Side-chain changes in a helical minibinder against a DUF2939 protein

The target was a DUF2939 domain-containing protein from Chromatiaceae: MRLGPAAADTRWGGRVISARRRRLGRVLMTLLLVMYGWLAWPFLTLWQLDRALVRNDQASLTRLVDLAAVRDAIRRTLNKDAGGTLGPFSDDFIEWLQQAIRRRGTSALEQEVTLAWVREQLLSRSPPGTGLWPALSWAFFDHPLHFTLRLGGAVTAPVVVRMRFAGGGWRVSALYF

The starting binder was a 63-residue design with two helices: SPLLERLEHAADFFGRLIRLLTRAAKNTDNPGVKAEIEILLAATTEILEEVEEALEEAEEEED

Predicted starting complex, target first:
Amino acid sequence: MRLGPAAADTRWGGRVISARRRRLGRVLMTLLLVMYGWLAWPFLTLWQLDRALVRNDQASLTRLVDLAAVRDAIRRTLNKDAGGTLGPFSDDFIEWLQQAIRRRGTSALEQEVTLAWVREQLLSRSPPGTGLWPALSWAFFDHPLHFTLRLGGAVTAPVVVRMRFAGGGWRVSALYF
Amino acid sequence: SPLLERLEHAADFFGRLIRLLTRAAKNTDNPGVKAEIEILLAATTEILEEVEEALEEAEEEED
Repeated sequence: MRLGPAAADTRWGGRVISARRRRLGRVLMTLLLVMYGWLAWPFLTLWQLDRALVRNDQASLTRLVDLAAVRDAIRRTLNKDAGGTLGPFSDDFIEWLQQAIRRRGTSALEQEVTLAWVREQLLSRSPPGTGLWPALSWAFFDHPLHFTLRLGGAVTAPVVVRMRFAGGGWRVSALYF
Repeated sequence: SPLLERLEHAADFFGRLIRLLTRAAKNTDNPGVKAEIEILLAATTEILEEVEEALEEAEEEED
């Protein structure tokens, strides 16, 4: 009775298991790459923002900064400070802005908080000409659609930056200092 | 060459990202967040190695 060659050649079940295992491995790898892409996306935005800040690229800054949202965040803080609660901004900044509002009315916020002003704040904790990247002490999600940056250290007053995913991309939506 | 330029930009991005993630991992005491950052750091390091290999190959193909 010759069992050796025929028995060795009839292991079809093993091939089916191996093919399914390789297909599952490809699916898992694809899912991991897609998940990595999502997680890396705000860091790519940060890299693009850094390049735009160094080059003073106004077109890119207009796309990467939600200036209306930044102004709204400051406006909300001014209302809280009038109530005597926590203020995430320095006293000097609040005083300066309130003086501008007294001189020019509530439109002073739109005149003083500009893309140029945002650029100055984002670069304020970095050596000149180096962009924002050297000053970063923290950058990560605090919500699947919100990403937080911290510029500067615990010893200095940091600039805290909020980015929000909206309208098909990440944009700067708030600054605190 | 457009390929070489894009590979150089990719290497710059991933190199900066590795340094940032290393700093962020040191600056959190939340072990769950730290573990997520370290996983991302390991994946980013592997990707940079592949980018650097591709960059070396692209440089060799330029006469």

The target site was rich in aromatics. Y36, F43 and W47 lay along a helix that also carried the charged D50 and R51, while W133, L136 and a strand from S137 to F140 formed the other side. All structures and binding outcomes here were computed predictions, not measurements.

Step 1 changed the starting binder from L to F at position 21 and I to Y at position 47. The leucine, in the first helix, had touched target F43, and the isoleucine, in the second, target Y36. The pair was predicted to bind far more weakly and was dropped. No reliable complex emerged. The larger rings may have crowded the interface, though neither could be blamed individually.

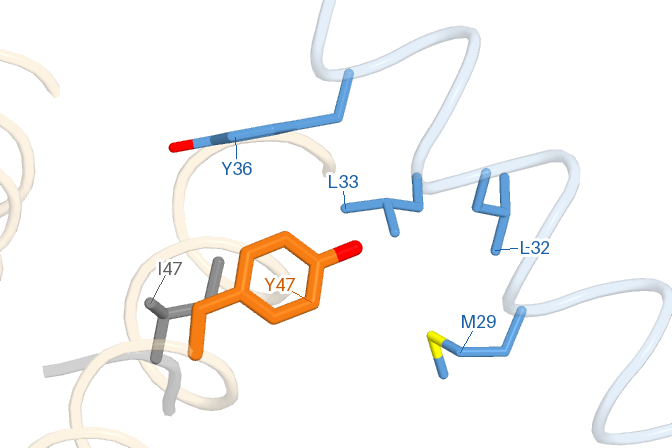
I to Y at position 47 near target M29, L32, L33 and Y36, with the old side chain gray, the new one orange and target residues blue. The close-ups each come from a single predicted structure, whose polar contacts are dashed; the discussion ignores those that don't recur across predictions.

Step 2 was I to M at position 37, in the second helix, where isoleucine rested against target W138 and F140. This was expected to help and became the running best. Methionine touched the same rings, and its flexible, unbranched chain perhaps fitted them more comfortably.

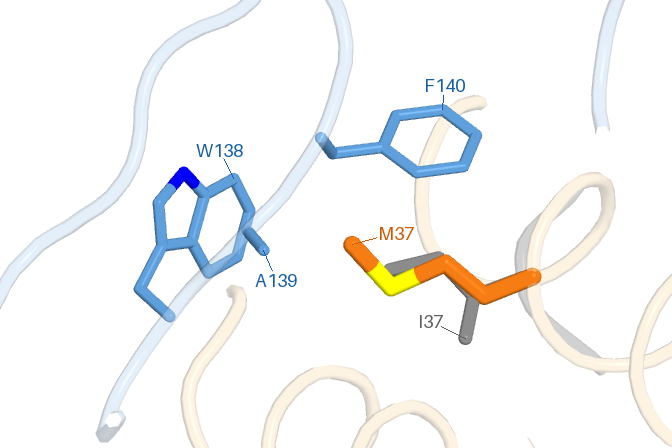
I to M at position 37, beside target W138, A139 and F140.

Step 3 tried R to F at position 16, in the first helix. The arginine had formed a salt bridge with target D50 at the start, but in the running best it only leaned on target W133. The variant was predicted to bind more weakly, so arginine stayed. Phenylalanine reached target L46, W47 and W133, and binder D12, R19 and R23 gained contacts, while binder H9 lost target W47. These contacts did not readily explain the decline.

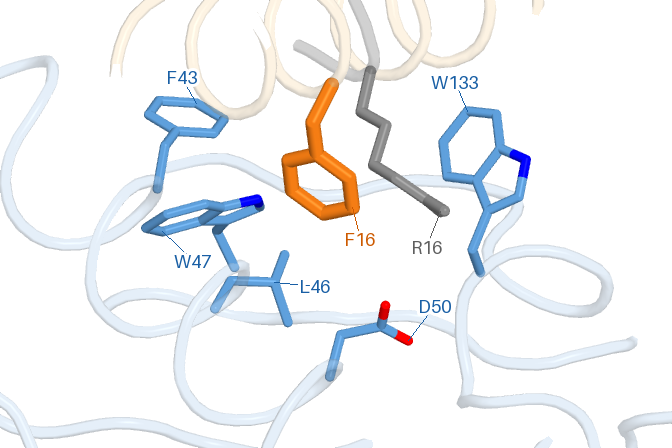
R to F at position 16, among target F43, L46, W47, D50 and W133.

Step 4 changed E to M at position 36, a second-helix residue lying against target F140. It was expected to hurt badly and was discarded. The binder could not be placed with confidence, possibly because this spot suited a polar tip that could face water.

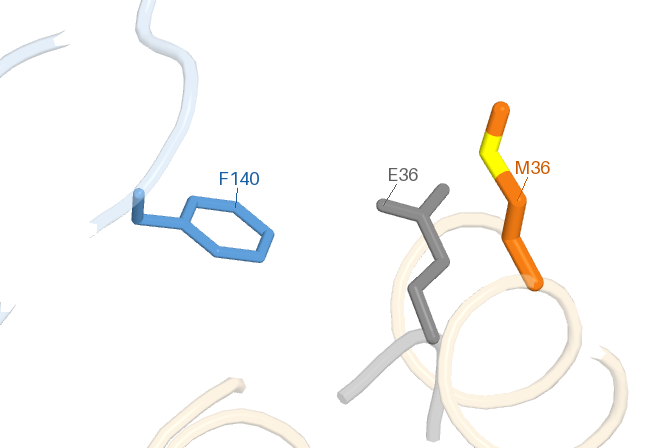
E to M at position 36, next to target F140.

Step 5 combined F to V at position 13 with V to I at position 33. Binder F13 had nestled against target F43, L44 and W47, and binder V33 against target F140. The variant was predicted to bind much more weakly, and neither change was kept. Its binding arrangement was uncertain. Removing the ring plausibly left a hollow, but that change was not tested alone.

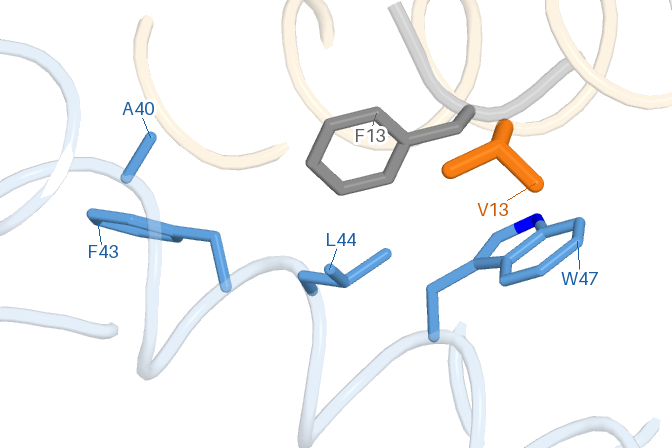
F to V at position 13, overlaid on the earlier design's pose, with target A40, F43, L44 and W47.

Step 6 was H to D at position 9, early in the first helix. Histidine had touched target W47 and R51, hydrogen bonding to the latter. Predicted to bind more tightly, this variant became the running best. Aspartate stayed against W47 and formed a salt bridge with R51, so charge pairing was the likely benefit.

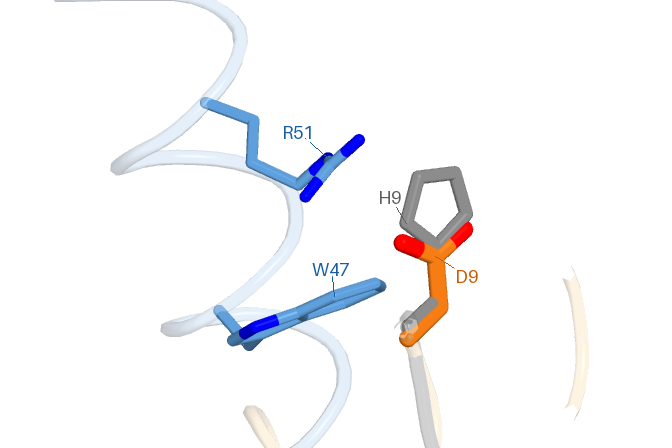
H to D at position 9, with target W47 and R51.

Step 7 tried M to Y at position 37, where methionine lay on target W138 and F140. The change was expected to hurt greatly, and methionine remained. Tyrosine kept F140 and hydrogen bonded to the backbone of target A139, but let go of W138. Binder L20, L21 and T28 also lost interactions, suggesting that the rigid ring gained its hydrogen bond at the expense of the surrounding fit.

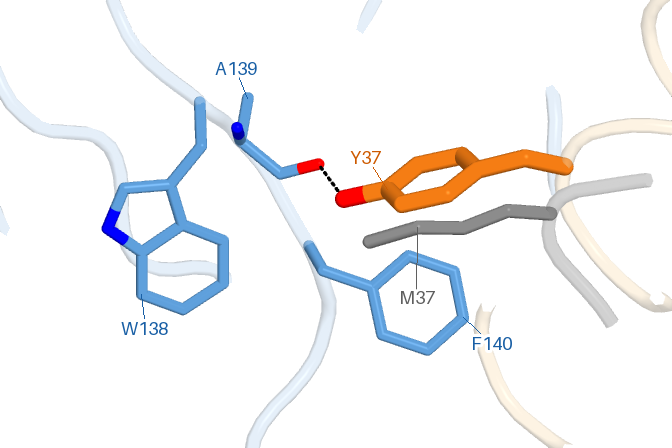
M to Y at position 37, near target W138, A139 and F140.

Step 8 changed A to W at position 24, late in the first helix, where alanine touched target W138. This design was predicted to bind far more weakly and was set aside. Tryptophan spread across target L136 through A139 and hydrogen bonded to the S137 backbone. However, binder L20 and L21 came off target F43, and L20 off target A139, as though the ring had propped the helix away from the surface.

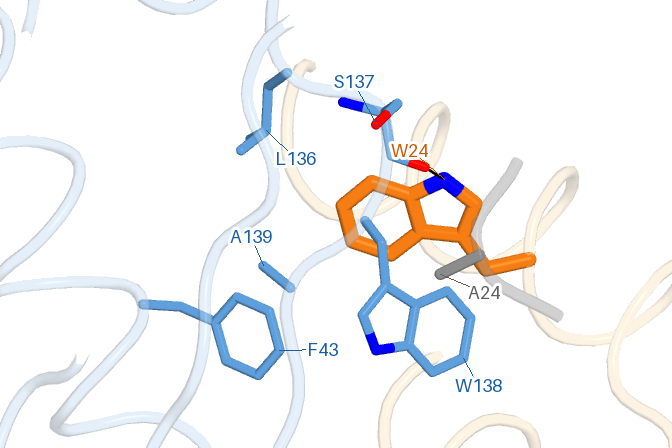
A to W at position 24, with target F43 and L136 through A139.

Step 9 paired F to W at position 13 with M to V at position 37. Phenylalanine had contacted target F43, L44 and W47, and methionine target W138 and F140. Together they were expected to hurt severely, and both were dropped. No dependable placement was found. Extra bulk at 13, shorter reach at 37, or both could have been responsible.

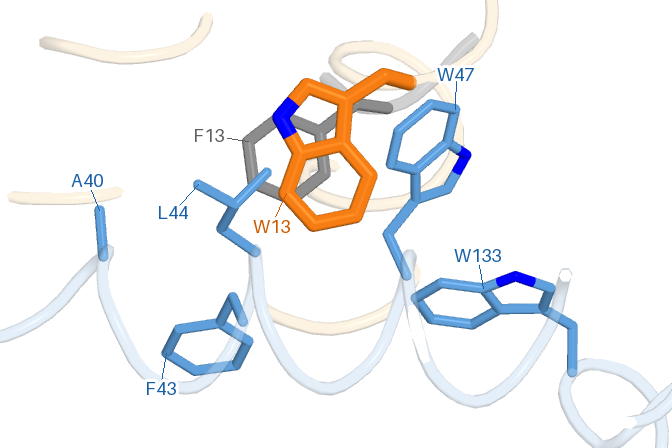
F to W at position 13, among target A40, F43, L44, W47 and W133.

Step 10 was D to F at position 12, replacing a first-helix aspartate that hydrogen bonded to target W47. The variant was predicted to bind much more weakly and was not kept. It gave no trustworthy complex to inspect, but phenylalanine's lack of a polar group for that bond may have mattered.

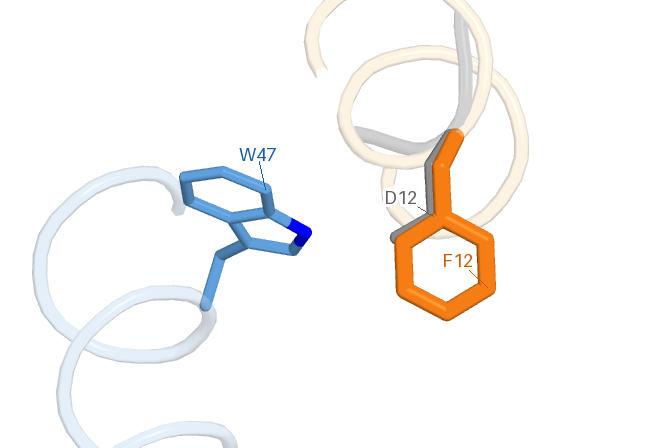
D to F at position 12, overlaid on the earlier design's pose, beside target W47.

Step 11 changed T to W at position 44, in the second helix, where threonine hydrogen bonded to target Y36. It was expected to hurt a great deal, so threonine stayed. The binder's placement became uncertain, perhaps because tryptophan both removed the hydroxyl and demanded much more room.

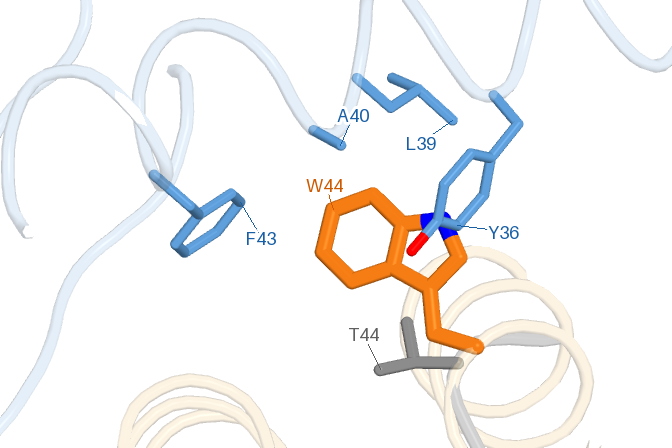
T to W at position 44, overlaid on the earlier design's pose, with target Y36, L39, A40 and F43.

Step 12 tried L to R at position 17, midway along the first helix, where leucine sat against target F43. Predicted to bind far more weakly, the variant was discarded. No convincing bound structure appeared, and the cost of burying a charge was a likely reason.

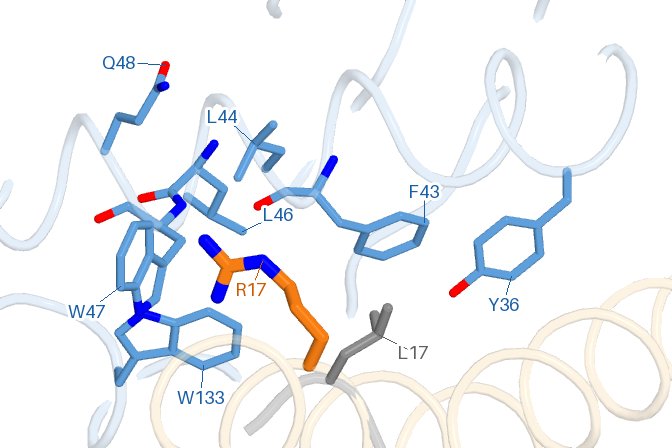
L to R at position 17, overlaid on the earlier design's pose, with target residues including Y36, F43, W47 and W133.

Step 13 was L to E at position 17, replacing the same leucine on target F43. This too was expected to hurt badly, and leucine was retained. Again the complex was unresolved. With both charges disfavored, the position probably needed a nonpolar side chain.

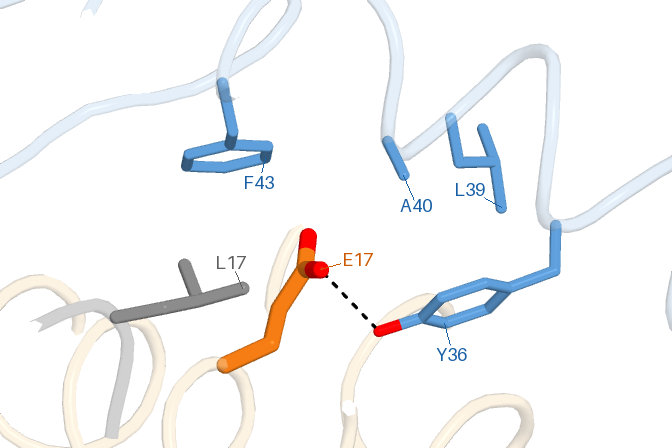
L to E at position 17, near target Y36, L39, A40 and F43.

Step 14 joined R to I at position 16 with L to W at position 40. Arginine had touched target W133, while the second-helix leucine met target Y36, L39 and F43. The pair was predicted to bind much more weakly and was dropped. There were no reliable contacts to read. Tryptophan may have overfilled the leucine's space, but the two effects could not be separated.

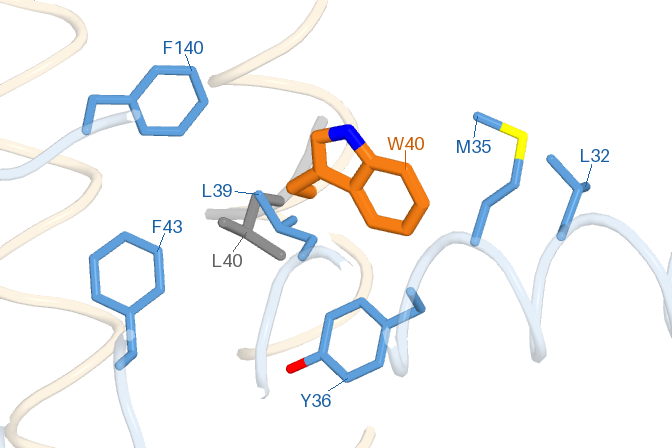
L to W at position 40, with target residues including Y36, L39, F43 and F140.

Step 15 combined R to F at position 16 with L to V at position 20. Arginine had rested on target W133, and leucine on target F43, W133, L136 and A139. The combination was predicted to bind more tightly and became the running best. Phenylalanine lay against target L46 and W47, and valine kept all the leucine's partners except A139. Binder D12, F14 and R19 gained packing against target W47, Y36 and W133, respectively.

The same phenylalanine had been expected to hurt in step 3, so the smaller valine, a helical turn away, may have let the ring settle differently. Valine was never tried alone, though, and binder position 9 had also changed in between.

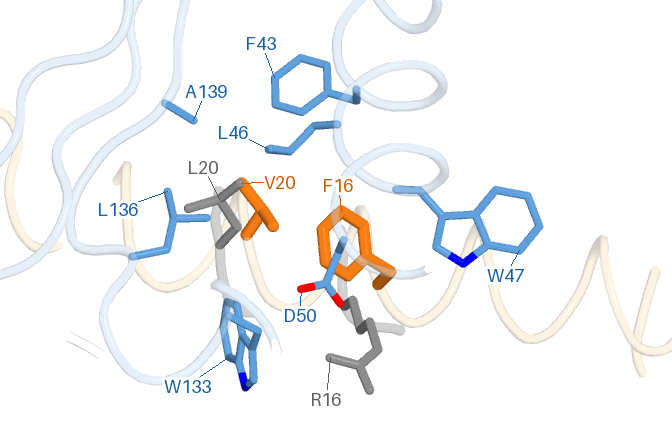
R to F at position 16 and L to V at position 20, with target residues including F43, L46, W47, W133 and L136.

Step 16 changed D to S at position 12, where aspartate now both touched and hydrogen bonded to target W47. The variant was predicted to bind about equally well, leaving the running best unchanged. Serine preserved both interactions, suggesting that hydrogen bonding mattered more here than charge.

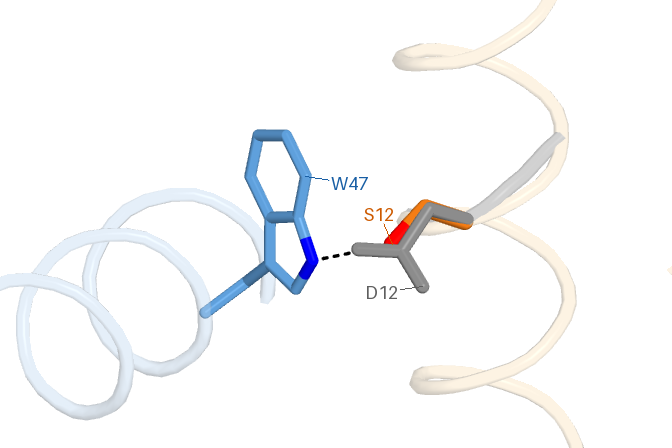
D to S at position 12, beside target W47.

Step 17 paired V to W at position 20 with I to V at position 47. Binder V20 had contacted target F43, W133 and L136, and binder I47 target Y36. The changes were expected to hurt greatly and were not kept. Tryptophan held F43 and L136 but traded W133 for target S137 through A139, while the new valine only grazed Y36. Binder F16 picked up target W133, but binder D12 and R23 lost hydrogen bonds and binder L21 left target F43. Crowding at 20 and looser packing at 47 could each have contributed.

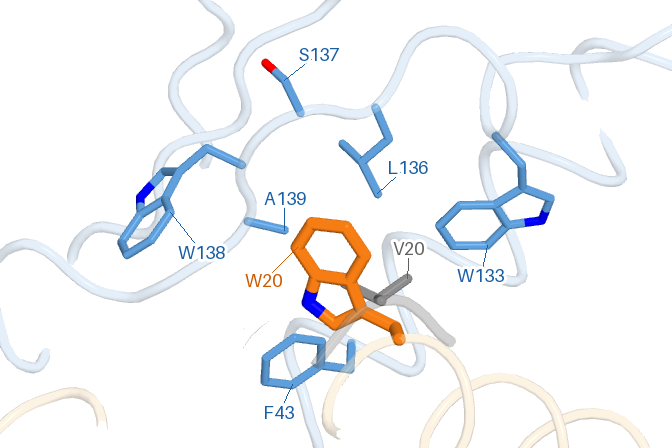
V to W at position 20, with target F43, W133 and L136 through A139.

The overall best was the step 15 design, predicted to bind far more tightly than the start, with a confidently modelled interface. It carried H to D at position 9, R to F at position 16, L to V at position 20 and I to M at position 37: SPLLERLEDAADFFGFLIRVLTRAAKNTDNPGVKAEMEILLAATTEILEEVEEALEEAEEEED

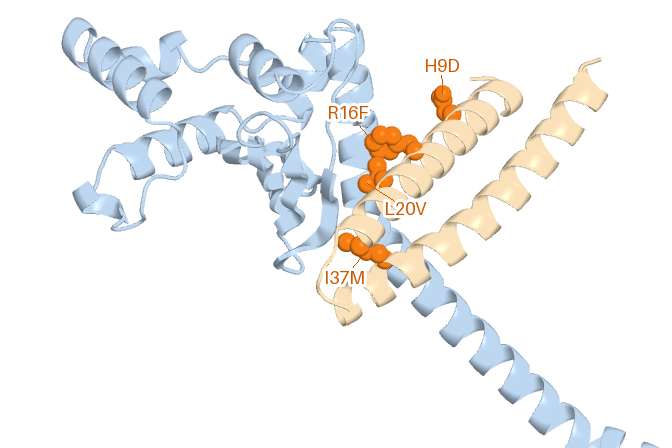
The whole final complex, with the target pale blue, the binder pale orange and side chains differing from the start as orange spheres.

Against this target, the predictions favored a closely fitted nonpolar core, with binder F13, L17, V20, L21 and L40 around target F43 and binder I47 on target Y36. Binder F16 was favored in the company of V20 and D9. Along the target strand, they favored a small binder A24 against W138 and a flexible binder M37 across W138 and F140.

Around that core, they favored polar binder residues: an acid at 9 for target R51, a small hydrogen-bonding side chain at 12 for target W47, threonine at 44 for target Y36, and glutamate over methionine at 36. Binder R23 and N27 bonded to the target backbone but were never varied. The predictions argued against charge at binder position 17 and large rings at 12, 24, 37 and 44. Less certainly, since those changes came in pairs, they also disfavored rings at 20, 21, 40 and 47 and resizing binder F13.